Substitutions in a nanobody modelled against a polyhydroxyalkanoic acid system protein

The starting design was a 125-residue nanobody, modelled in complex with a polyhydroxyalkanoic acid system protein from Sandaracinomonas limnophila. All structures and binding outcomes described here were computed, and none was measured.

Target sequence: MEMKAKEVINYIGELRKKVIEKYSDSEYLIEIEWNGAIQAHSIKFGMDYSTQELEMILPIVWERGAEKAGQKLQILLEQYQKQNGYLKG

Starting nanobody sequence: QVQLVESGGGLVQAGGSLRLACIASGRTFGIDIMAWFRQAPGKEREFVAAIDIGFGVTYYGESVKGRFTISRDNAKNTVYLQMNRLKPEDTAVYFCAAFRFVSDSSGNEDIEDFWGQGTQVTVSS

Here is the predicted structure of the unmutated complex.
């Protein structure tokens, strides 16, 4: 019982690590690259920011980027499942 | 350390709809995935749907794709399963589950799992 559930969840965990997306925010000149497991690979700044500026701006850019990355990841994962079969219970 | 409570189950006619909810409480930070599984009498527990907590990517079992939708509210403590075009074959106890990926000090990976008590869904013909 528990073993079969963990096999499905482990498959999802491995699959989401394989998809990498980059988001470049044009308003604040911040670029974030991370995988579907929210493991950030890099954050690049297009200008110098003070600590106070980053405290305000970074949550905004992160939220925007996560929404865009999630949309793209959903598409890529659905394409993968069509080619390789949907998850079985 | 994580408590999951399902609601919304019941009796419905074939072709109808139900919406299940799962409320998480306790030490919920770090939960990576919330999911629904179901189990009919005499059968093994079957994966229904999952949502990752980070990007909100959704995953579906083959038998429910296109009919069921998993979603999460903005408060991040509640997950829903919208079940449309229900069939008698969907009759089961539906369990909410939550999962956290963990590693020990030696780098071995494991999955912490937490389960609700289940809610009965019965679809009559």
């Amino acid at each position: 019982m528990e073993m079969k559930a963990k096999e499905v969840i482990n498959y999802i965990g491995e699959l989401r690590k394989k998809v990498i997306e980059k988001y470049s925010d044009s308003e604040y000149l911040i670029e974030i690259e991370w995988n579907g497991a929210i493991q950030a690979h890099s954050i690049k700044f297009g200008m110098d920011y003070s600590t106070q500026e980053l405290e305000m701006i970074l949550p905004i850019v992160w939220e925007r980027g996560a929404e865009k990355a999630g949309q793209k990841l959903q598409i890529l994962l659905e394409q993968y499942q069509k080619q390789n079969g949907y998850l079985k219970g | 350390q994580v408590q999951l409570v399902e609601s919304g189950g019941g009796l419905v006619q074939a072709g109808g709809s139900l919406r299940l909810a799962c409320i998480a409480s306790g030490r919920t930070f770090g939960i990576d995935i919330m999911a629904w599984f179901r189990q009919a009498p005499g059968k093994e527990r079957e994966f229904v749907a999952a949502i990752d907590i980070g990007f909100g990517v959704t995953y579906y079992g083959e038998s429910v794709k296109g009919r069921f939708t998993i979603s999460r509210d903005n408060a991040k403590n509640t997950v829903y399963l919208q079940m449309n075009r229900l069939k008698p074959e969907d009759t089961a106890v539906y369990f909410c589950a939550a999962f956290r990926f963990v590693s020990d000090s030696s780098g071995n990976e494991d999955i912490e799992d937490f389960w609700g008590q289940g809610t009965q869904v019965t679809v009559s013909s």

Residues were numbered sequentially along each chain, without an antibody numbering scheme. The nanobody lay against the target's N-terminal helix, with framework residues Phe37, Phe47 and Trp115 covering target Ala5 and Val8. Its Ile33, Phe99, Phe101 and Ile111 surrounded target Ile9. Salt bridges joined binder Asp32 and Asp52 to target Arg16, and binder Asp110 and Asp113 to target Lys6. From CDR2, Phe55 reached between the target's Trp34 to Ile38 segment and the helix bearing Ala66 to Leu73, while Thr58 hydrogen-bonded to target Gln74.

Each round applied one or more substitutions to the best design so far, called the template, and the variant was compared with it. Only a favored variant replaced the template.

Round 1 made D113E in CDR3, and the calculation showed no preference. Asp113 had formed a salt bridge with target Lys6 while lying near the like-charged target Glu2. The longer glutamate still touched Lys6 but lost both the attraction and the repulsion, which may have offset each other.

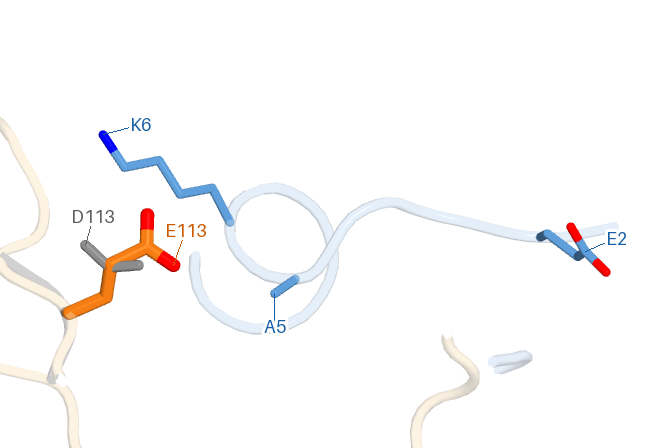
D113E near target Glu2, Ala5 and Lys6, with the old side chain in gray, the new one in orange and target residues in blue. These views use one predicted model apiece and draw its polar contacts as dashes; the description keeps to bonds found in a majority of the models.

In round 2, F55N in CDR2 came out about level with the template. The phenyl ring had contacted target residues from Trp34 to Leu73. Asparagine kept only Ile38 and Gly70, but it hydrogen-bonded to the backbone of target Gly36, and binder Val57 took up contact with Gly70 and Leu73. These gains plausibly compensated for the missing ring.

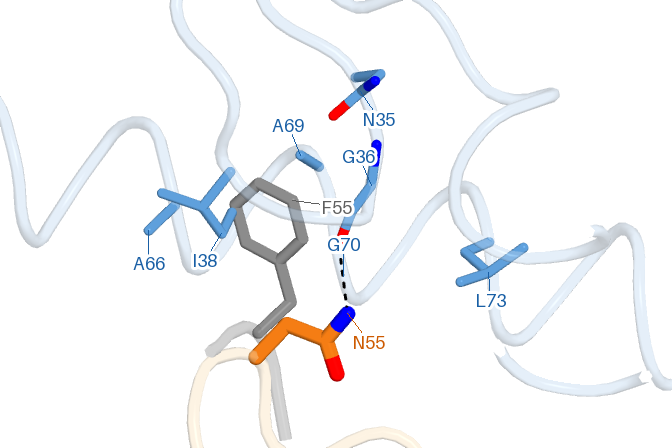
F55N among target Gly36, Ile38, Ala66, Gly70 and Leu73.

Round 3 tested I33V in CDR1, with no appreciable effect. Isoleucine had rested on target Ile9 and Ile12, whereas the shorter valine only grazed Ile12 and Arg16. That packing apparently contributed little, and Ile33 stayed.

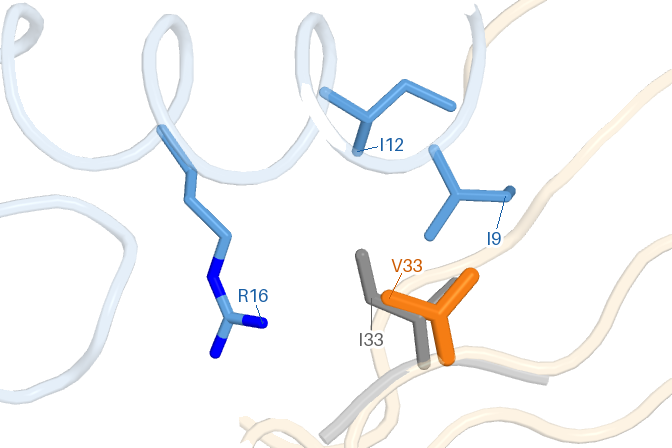
I33V beside target Ile9, Ile12 and Arg16.

The round 4 combination of D32N, I33K, D52K and F55I was strongly disfavored by the calculation. No reliable pose was obtained, so the new contacts were unknown. The set removed both carboxylates paired with target Arg16, placed lysines near that positive residue and took away the ring at binder position 55. Charge repulsion was a likely factor, although no substitution was isolated.

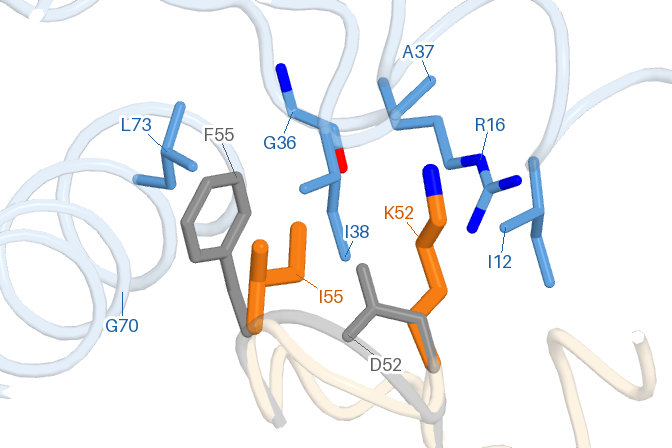
F55I and D52K laid onto the earlier pose, near target Ile12, Arg16, Ile38 and Leu73.

Round 5 combined F55W, Y59N, F101K and D110G, and the variant was disfavored. Its placement on the target was uncertain. In the template, binder Tyr59 had covered target Ile12, Leu77 and Leu87, Phe101 had lain along Ile9, Gly13 and Arg16, and Asp110 had paired with Lys6. Disturbing these contacts, or fitting a bulkier ring at position 55, could have been responsible.

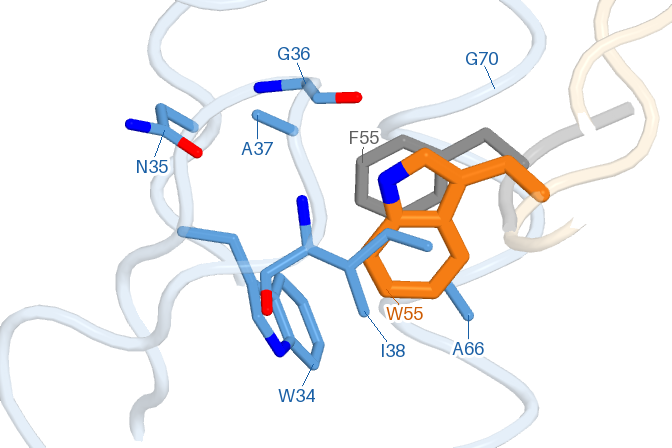
F55W near target Trp34, Gly36, Ile38, Ala66 and Gly70.

A50E, made in CDR2 in round 6, was favored by the calculation. Alanine had scarcely reached target Ile12. Glutamate laid its aliphatic portion against Ile12 and formed a salt bridge with target Arg16, suiting a spot where a nonpolar side chain adjoined a positive one. Binder Asp32 lost its own bridge to Arg16 and Ile33 lost its packing, while framework Phe37 and Phe47 gained target Ile9 and Ile12, respectively. This variant became the template.

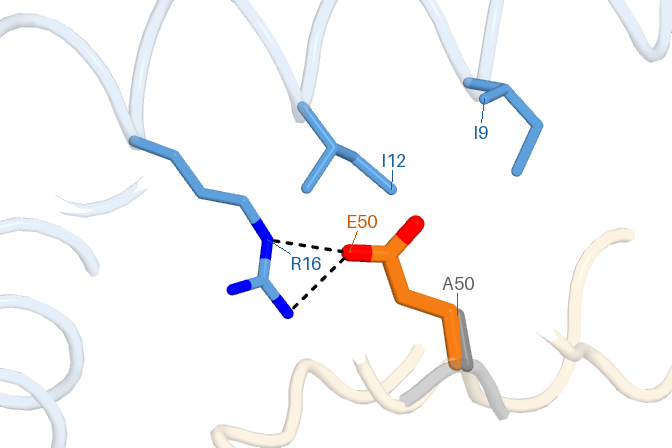
A50E with target Ile9, Ile12 and Arg16.

Round 7 introduced G54V in the same loop, and the calculation favored it. Glycine had made no consistent contact. Valine supplied a branched nonpolar side chain against target Ile38, and the neighboring binder Phe55 picked up contact with target Gly36. Covering more hydrophobic surface probably accounted for the gain, and Val54 was carried forward with Glu50.

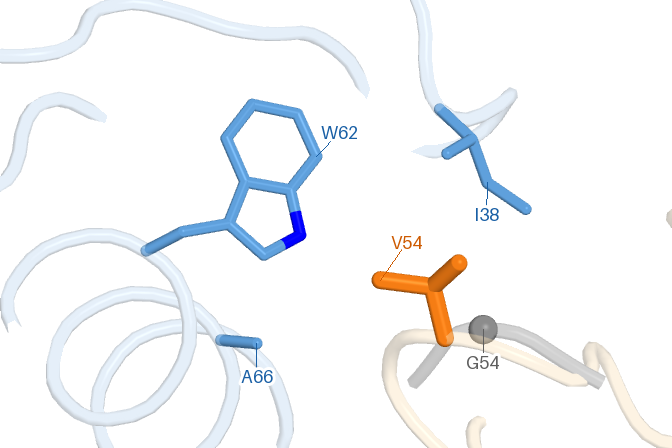
G54V beside target Ile38, Trp62 and Ala66.

In round 8, F55S, G56D, Y59N and I111V together were heavily disfavored. The complex could not be modelled with confidence. The set removed the rings of binder Phe55 and Tyr59, added a charge near target Gln74 and shortened the CDR3 residue lying on target Ile9 and Asn10. The combined loss of nonpolar packing was a reasonable but unconfirmed explanation.

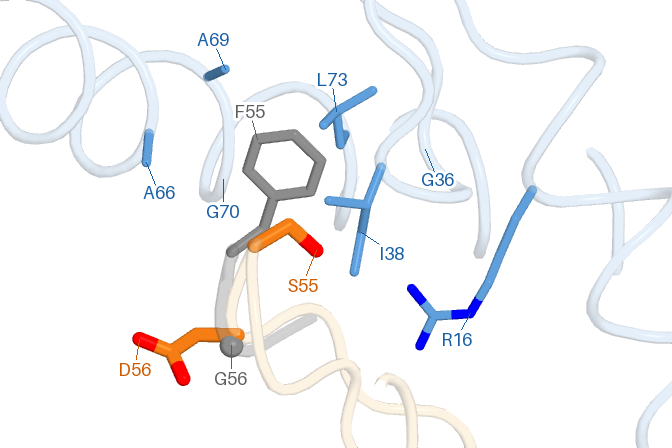
F55S and G56D laid onto the earlier pose, near target Arg16, Gly36, Ile38 and Leu73.

Round 9 applied E50A, D52E, V54S and F55Y, which the calculation disfavored by a wide margin. Binder Ala50 gave up the salt bridge to target Arg16 and the packing on Ile12. Glu52 remained paired with Arg16 but lost target Ile38, which Ser54 still touched. Tyr55 kept Ile38, Gly70 and Leu73 but no longer contacted Trp34, Gly36, Ala66 or Ala69. The cost may have been spread across CDR2.

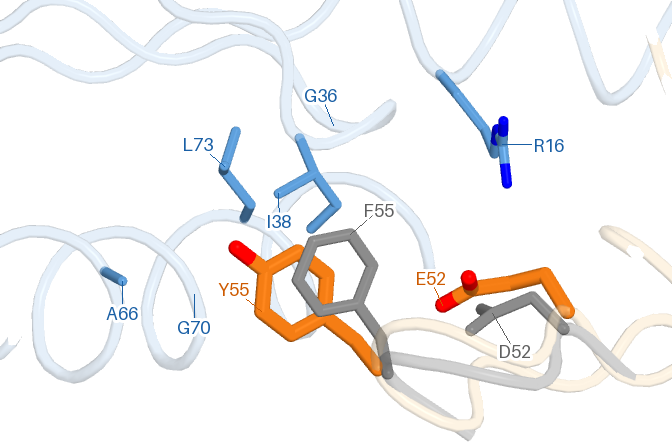
F55Y and D52E near target Arg16, Ile38, Gly70 and Leu73, with the old binder laid onto the new pose.

V102L in round 10 was neither favored nor disfavored. Neither side chain at this CDR3 position made lasting contact with the target, so the extra carbon had no evident surface to cover.

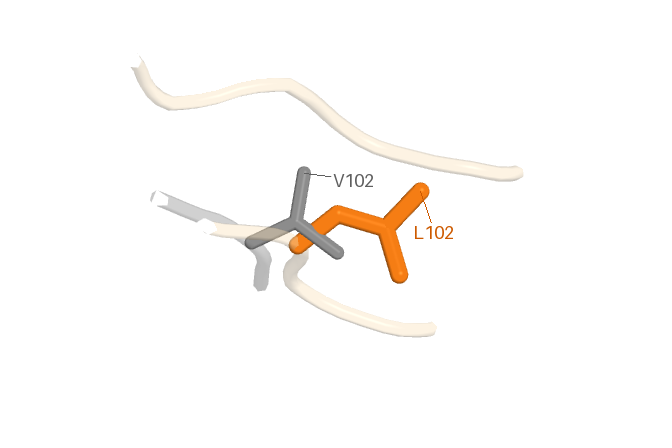
V102L, with no target residue close enough to be drawn.

Round 11 made F99W in CDR3 and left the predicted binding essentially unchanged. Tryptophan sat on target Ile9 as phenylalanine had. Binder Phe101 exchanged contact with Ile9 for Gly13, and Phe37 gained target Val8. The larger ring seemed to be accommodated without net benefit, and it was not retained.

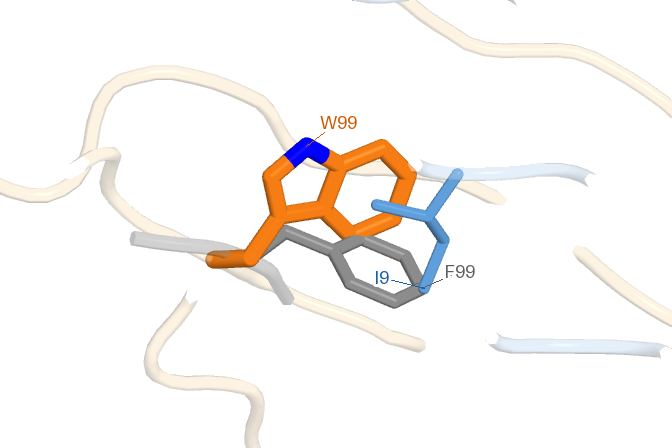
F99W against target Ile9.

The calculation strongly disfavored D113T in round 12. Aspartate had both touched target Lys6 and formed a salt bridge with it, and the neutral threonine yielded no dependable pose. Because glutamate had been tolerated in round 1 without that bridge, the broken pair alone was an incomplete explanation. A negative charge near Lys6, or an unbranched side chain, may have been what mattered.

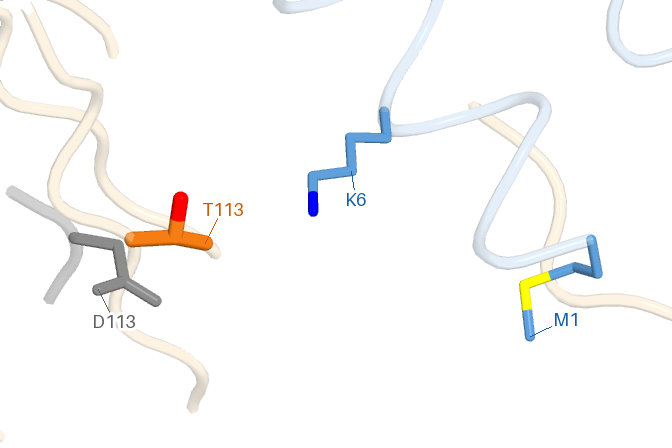
D113T near target Met1 and Lys6.

F55L, in round 13, was also strongly disfavored. The broad contact of Phe55 with the target's loop and helix gave way to an unresolved binding mode. Leucine was hydrophobic but lacked both the flat ring and the hydrogen-bonding amide that asparagine had offered on the starting design. This suggested that the site needed a specific fit beyond nonpolar character.

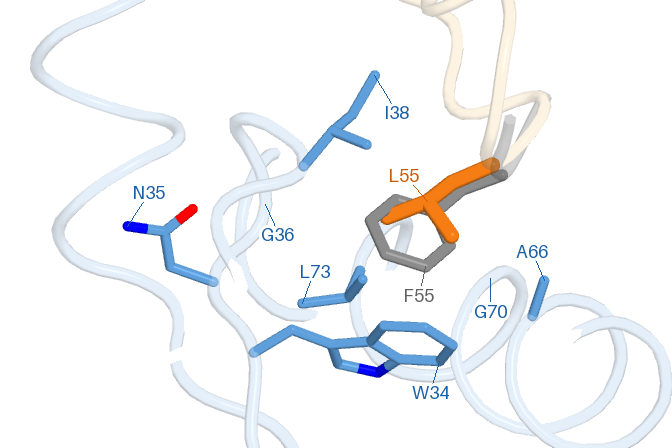
F55L laid onto the earlier pose, among target Trp34, Gly36, Ile38, Ala66 and Leu73.

Round 14 reverted position 50 with E50A alone, and the calculation disfavored the reversion. The salt bridge to target Arg16 and the packing on Ile12 disappeared, and the pose shifted. Binder Asp32 paired with Arg16 again, while Phe37 and Phe47 lost target Ile9 and Ile12. This largely mirrored round 6 and supported a direct contribution from Glu50.

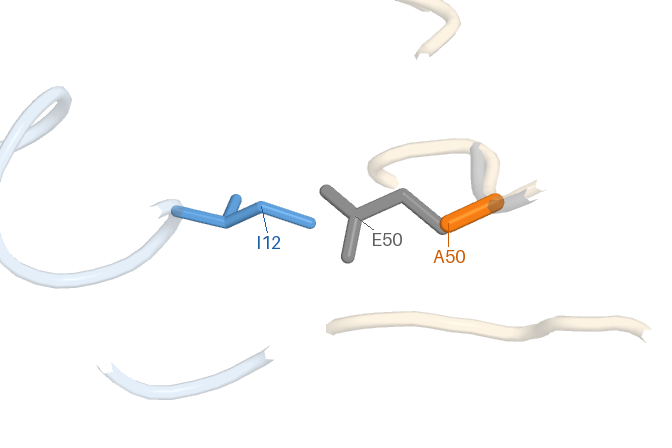
E50A beside target Ile12, with the old binder laid onto the new pose.

In round 15, the set Y59N, F99W, S103R and D113E was favored by the calculation. Binder Tyr59 had packed against target Ile12, Leu15, Leu77 and Gln81, whereas Asn59 only brushed that region. Trp99 reached target Ile12 as well as Ile9, and Glu113 kept the salt bridge to Lys6. Position 103 made no persistent contact before or after. The contacts did not clearly explain the gain, and F99W and D113E had each been neutral alone, so no single substitution could be credited. All four entered the template.

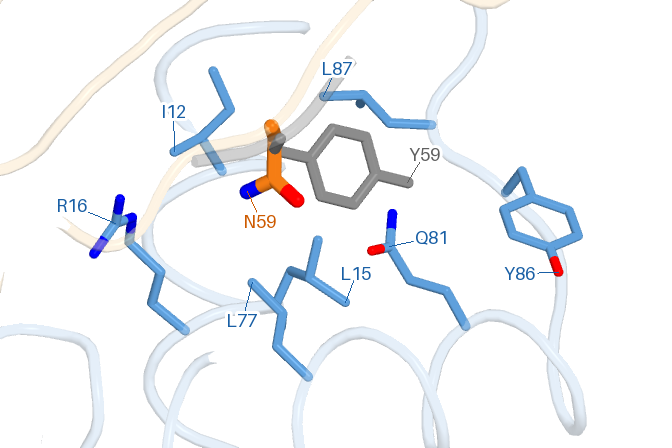
Y59N near target Ile12, Leu15, Leu77, Gln81 and Leu87.

Round 16 brought together D52N, F55L, F101L and E113S, and the result was sharply disfavored. No trustworthy pose emerged. The set removed the charges at binder positions 52 and 113 that had paired with target Arg16 and Lys6, along with the rings at positions 55 and 101. F55L had been damaging by itself on the previous template and may have sufficed here.

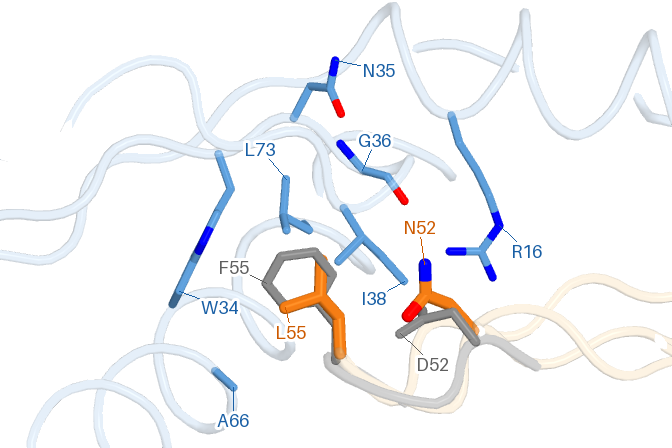
F55L and D52N laid onto the earlier pose, near target Arg16, Trp34, Ile38 and Leu73.

V102L was repeated on the newer template in round 17, and the calculation was again indifferent. As before, neither valine nor leucine engaged the target, and Val102 remained.

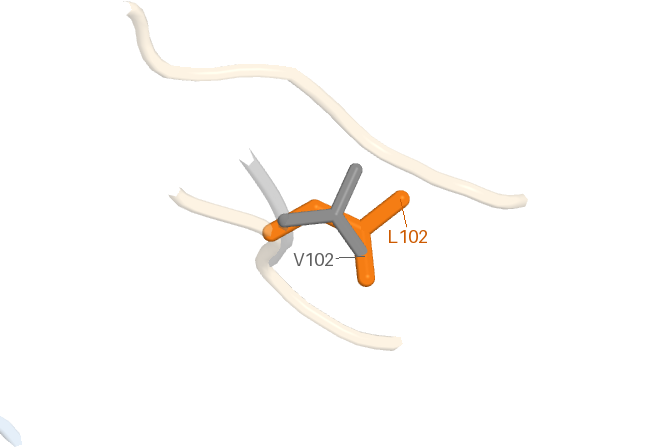
V102L, with no target residue near enough to be shown.

Round 18 tested I51F in CDR2, which was strongly disfavored. Ile51 had made only marginal contact with target Arg16, and the variant could not be placed reliably, so interface contacts did not explain the result. This residue commonly points into the nanobody core, and a larger ring may have displaced the adjacent binder Glu50 and Asp52.

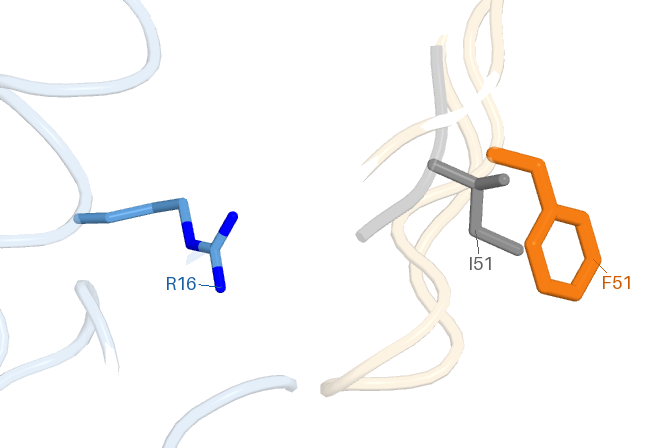
I51F near target Arg16.

In round 19, D32F in CDR1 made little difference to the calculation. Aspartate had lain just at the edge of target Ile38, and phenylalanine packed against it. Binder Phe101 also traded target Gly13 for Lys17. Because binder Asp52, Val54 and Phe55 already contacted Ile38, further coverage may have added little, and the substitution was not kept.

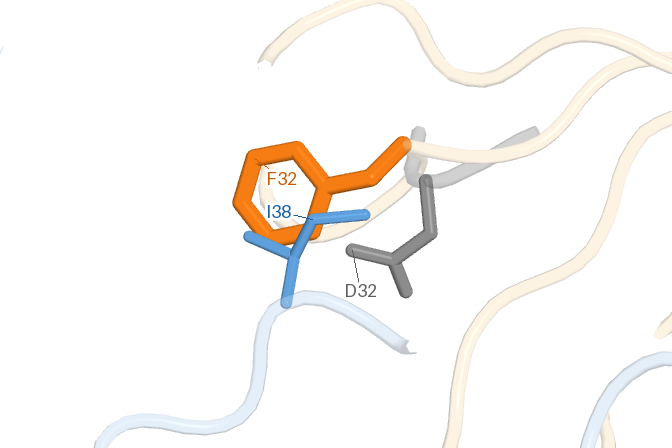
D32F beside target Ile38.

The best design overall was the round 15 variant, carrying A50E, G54V, Y59N, F99W, S103R and D113E. The calculation strongly favored it over the starting design, and its interface was predicted with confidence.

Final nanobody sequence: QVQLVESGGGLVQAGGSLRLACIASGRTFGIDIMAWFRQAPGKEREFVAEIDIVFGVTNYGESVKGRFTISRDNAKNTVYLQMNRLKPEDTAVYFCAAWRFVRDSSGNEDIEEFWGQGTQVTVSS

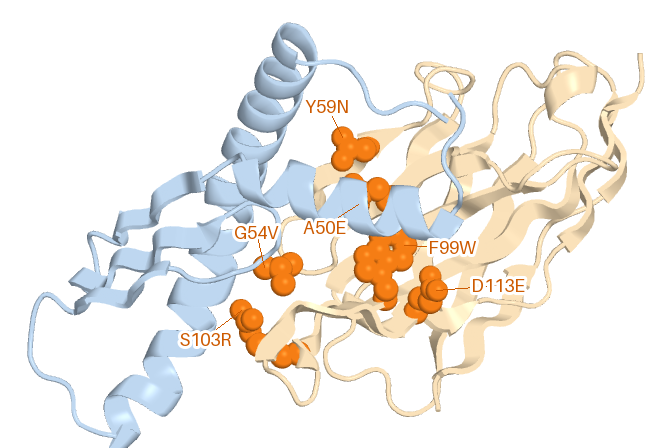
The final complex, with the target in pale blue, the binder in pale orange and side chains that differ from the start as orange spheres.

Taken together, the predictions favored a binder that paired the target's Arg16 and Lys6 with acidic side chains and covered the nonpolar surface around them. Binder Glu50 had the clearest support, reaching both Arg16 and Ile12, with Asp52 as a second partner for Arg16. At binder position 113, near Lys6, either aspartate or glutamate was accepted. In CDR2, the calculation favored valine over glycine at position 54, against target Ile38 and, in the final model, Trp62. Phenylalanine at position 55 filled the space between target Ile38 and the helix bearing Gly70 and Leu73, and asparagine matched it only in a single test on the starting design.

The rest of the modelled interface rested on binder Phe37, Phe47, Trp99, Ile111 and Trp115 along the target's N-terminal helix, with Val57 and Thr58 at target Gln74. Either phenylalanine or tryptophan served at position 99, and the substitutions tried singly at positions 32, 33 and 102 made little difference. The predictions argued against alanine at position 50, phenylalanine at 51, leucine at 55 and threonine at 113. Less certainly, since the evidence came from combined substitutions, they also argued against placing positive charge near target Arg16 or removing several aromatic contacts at once.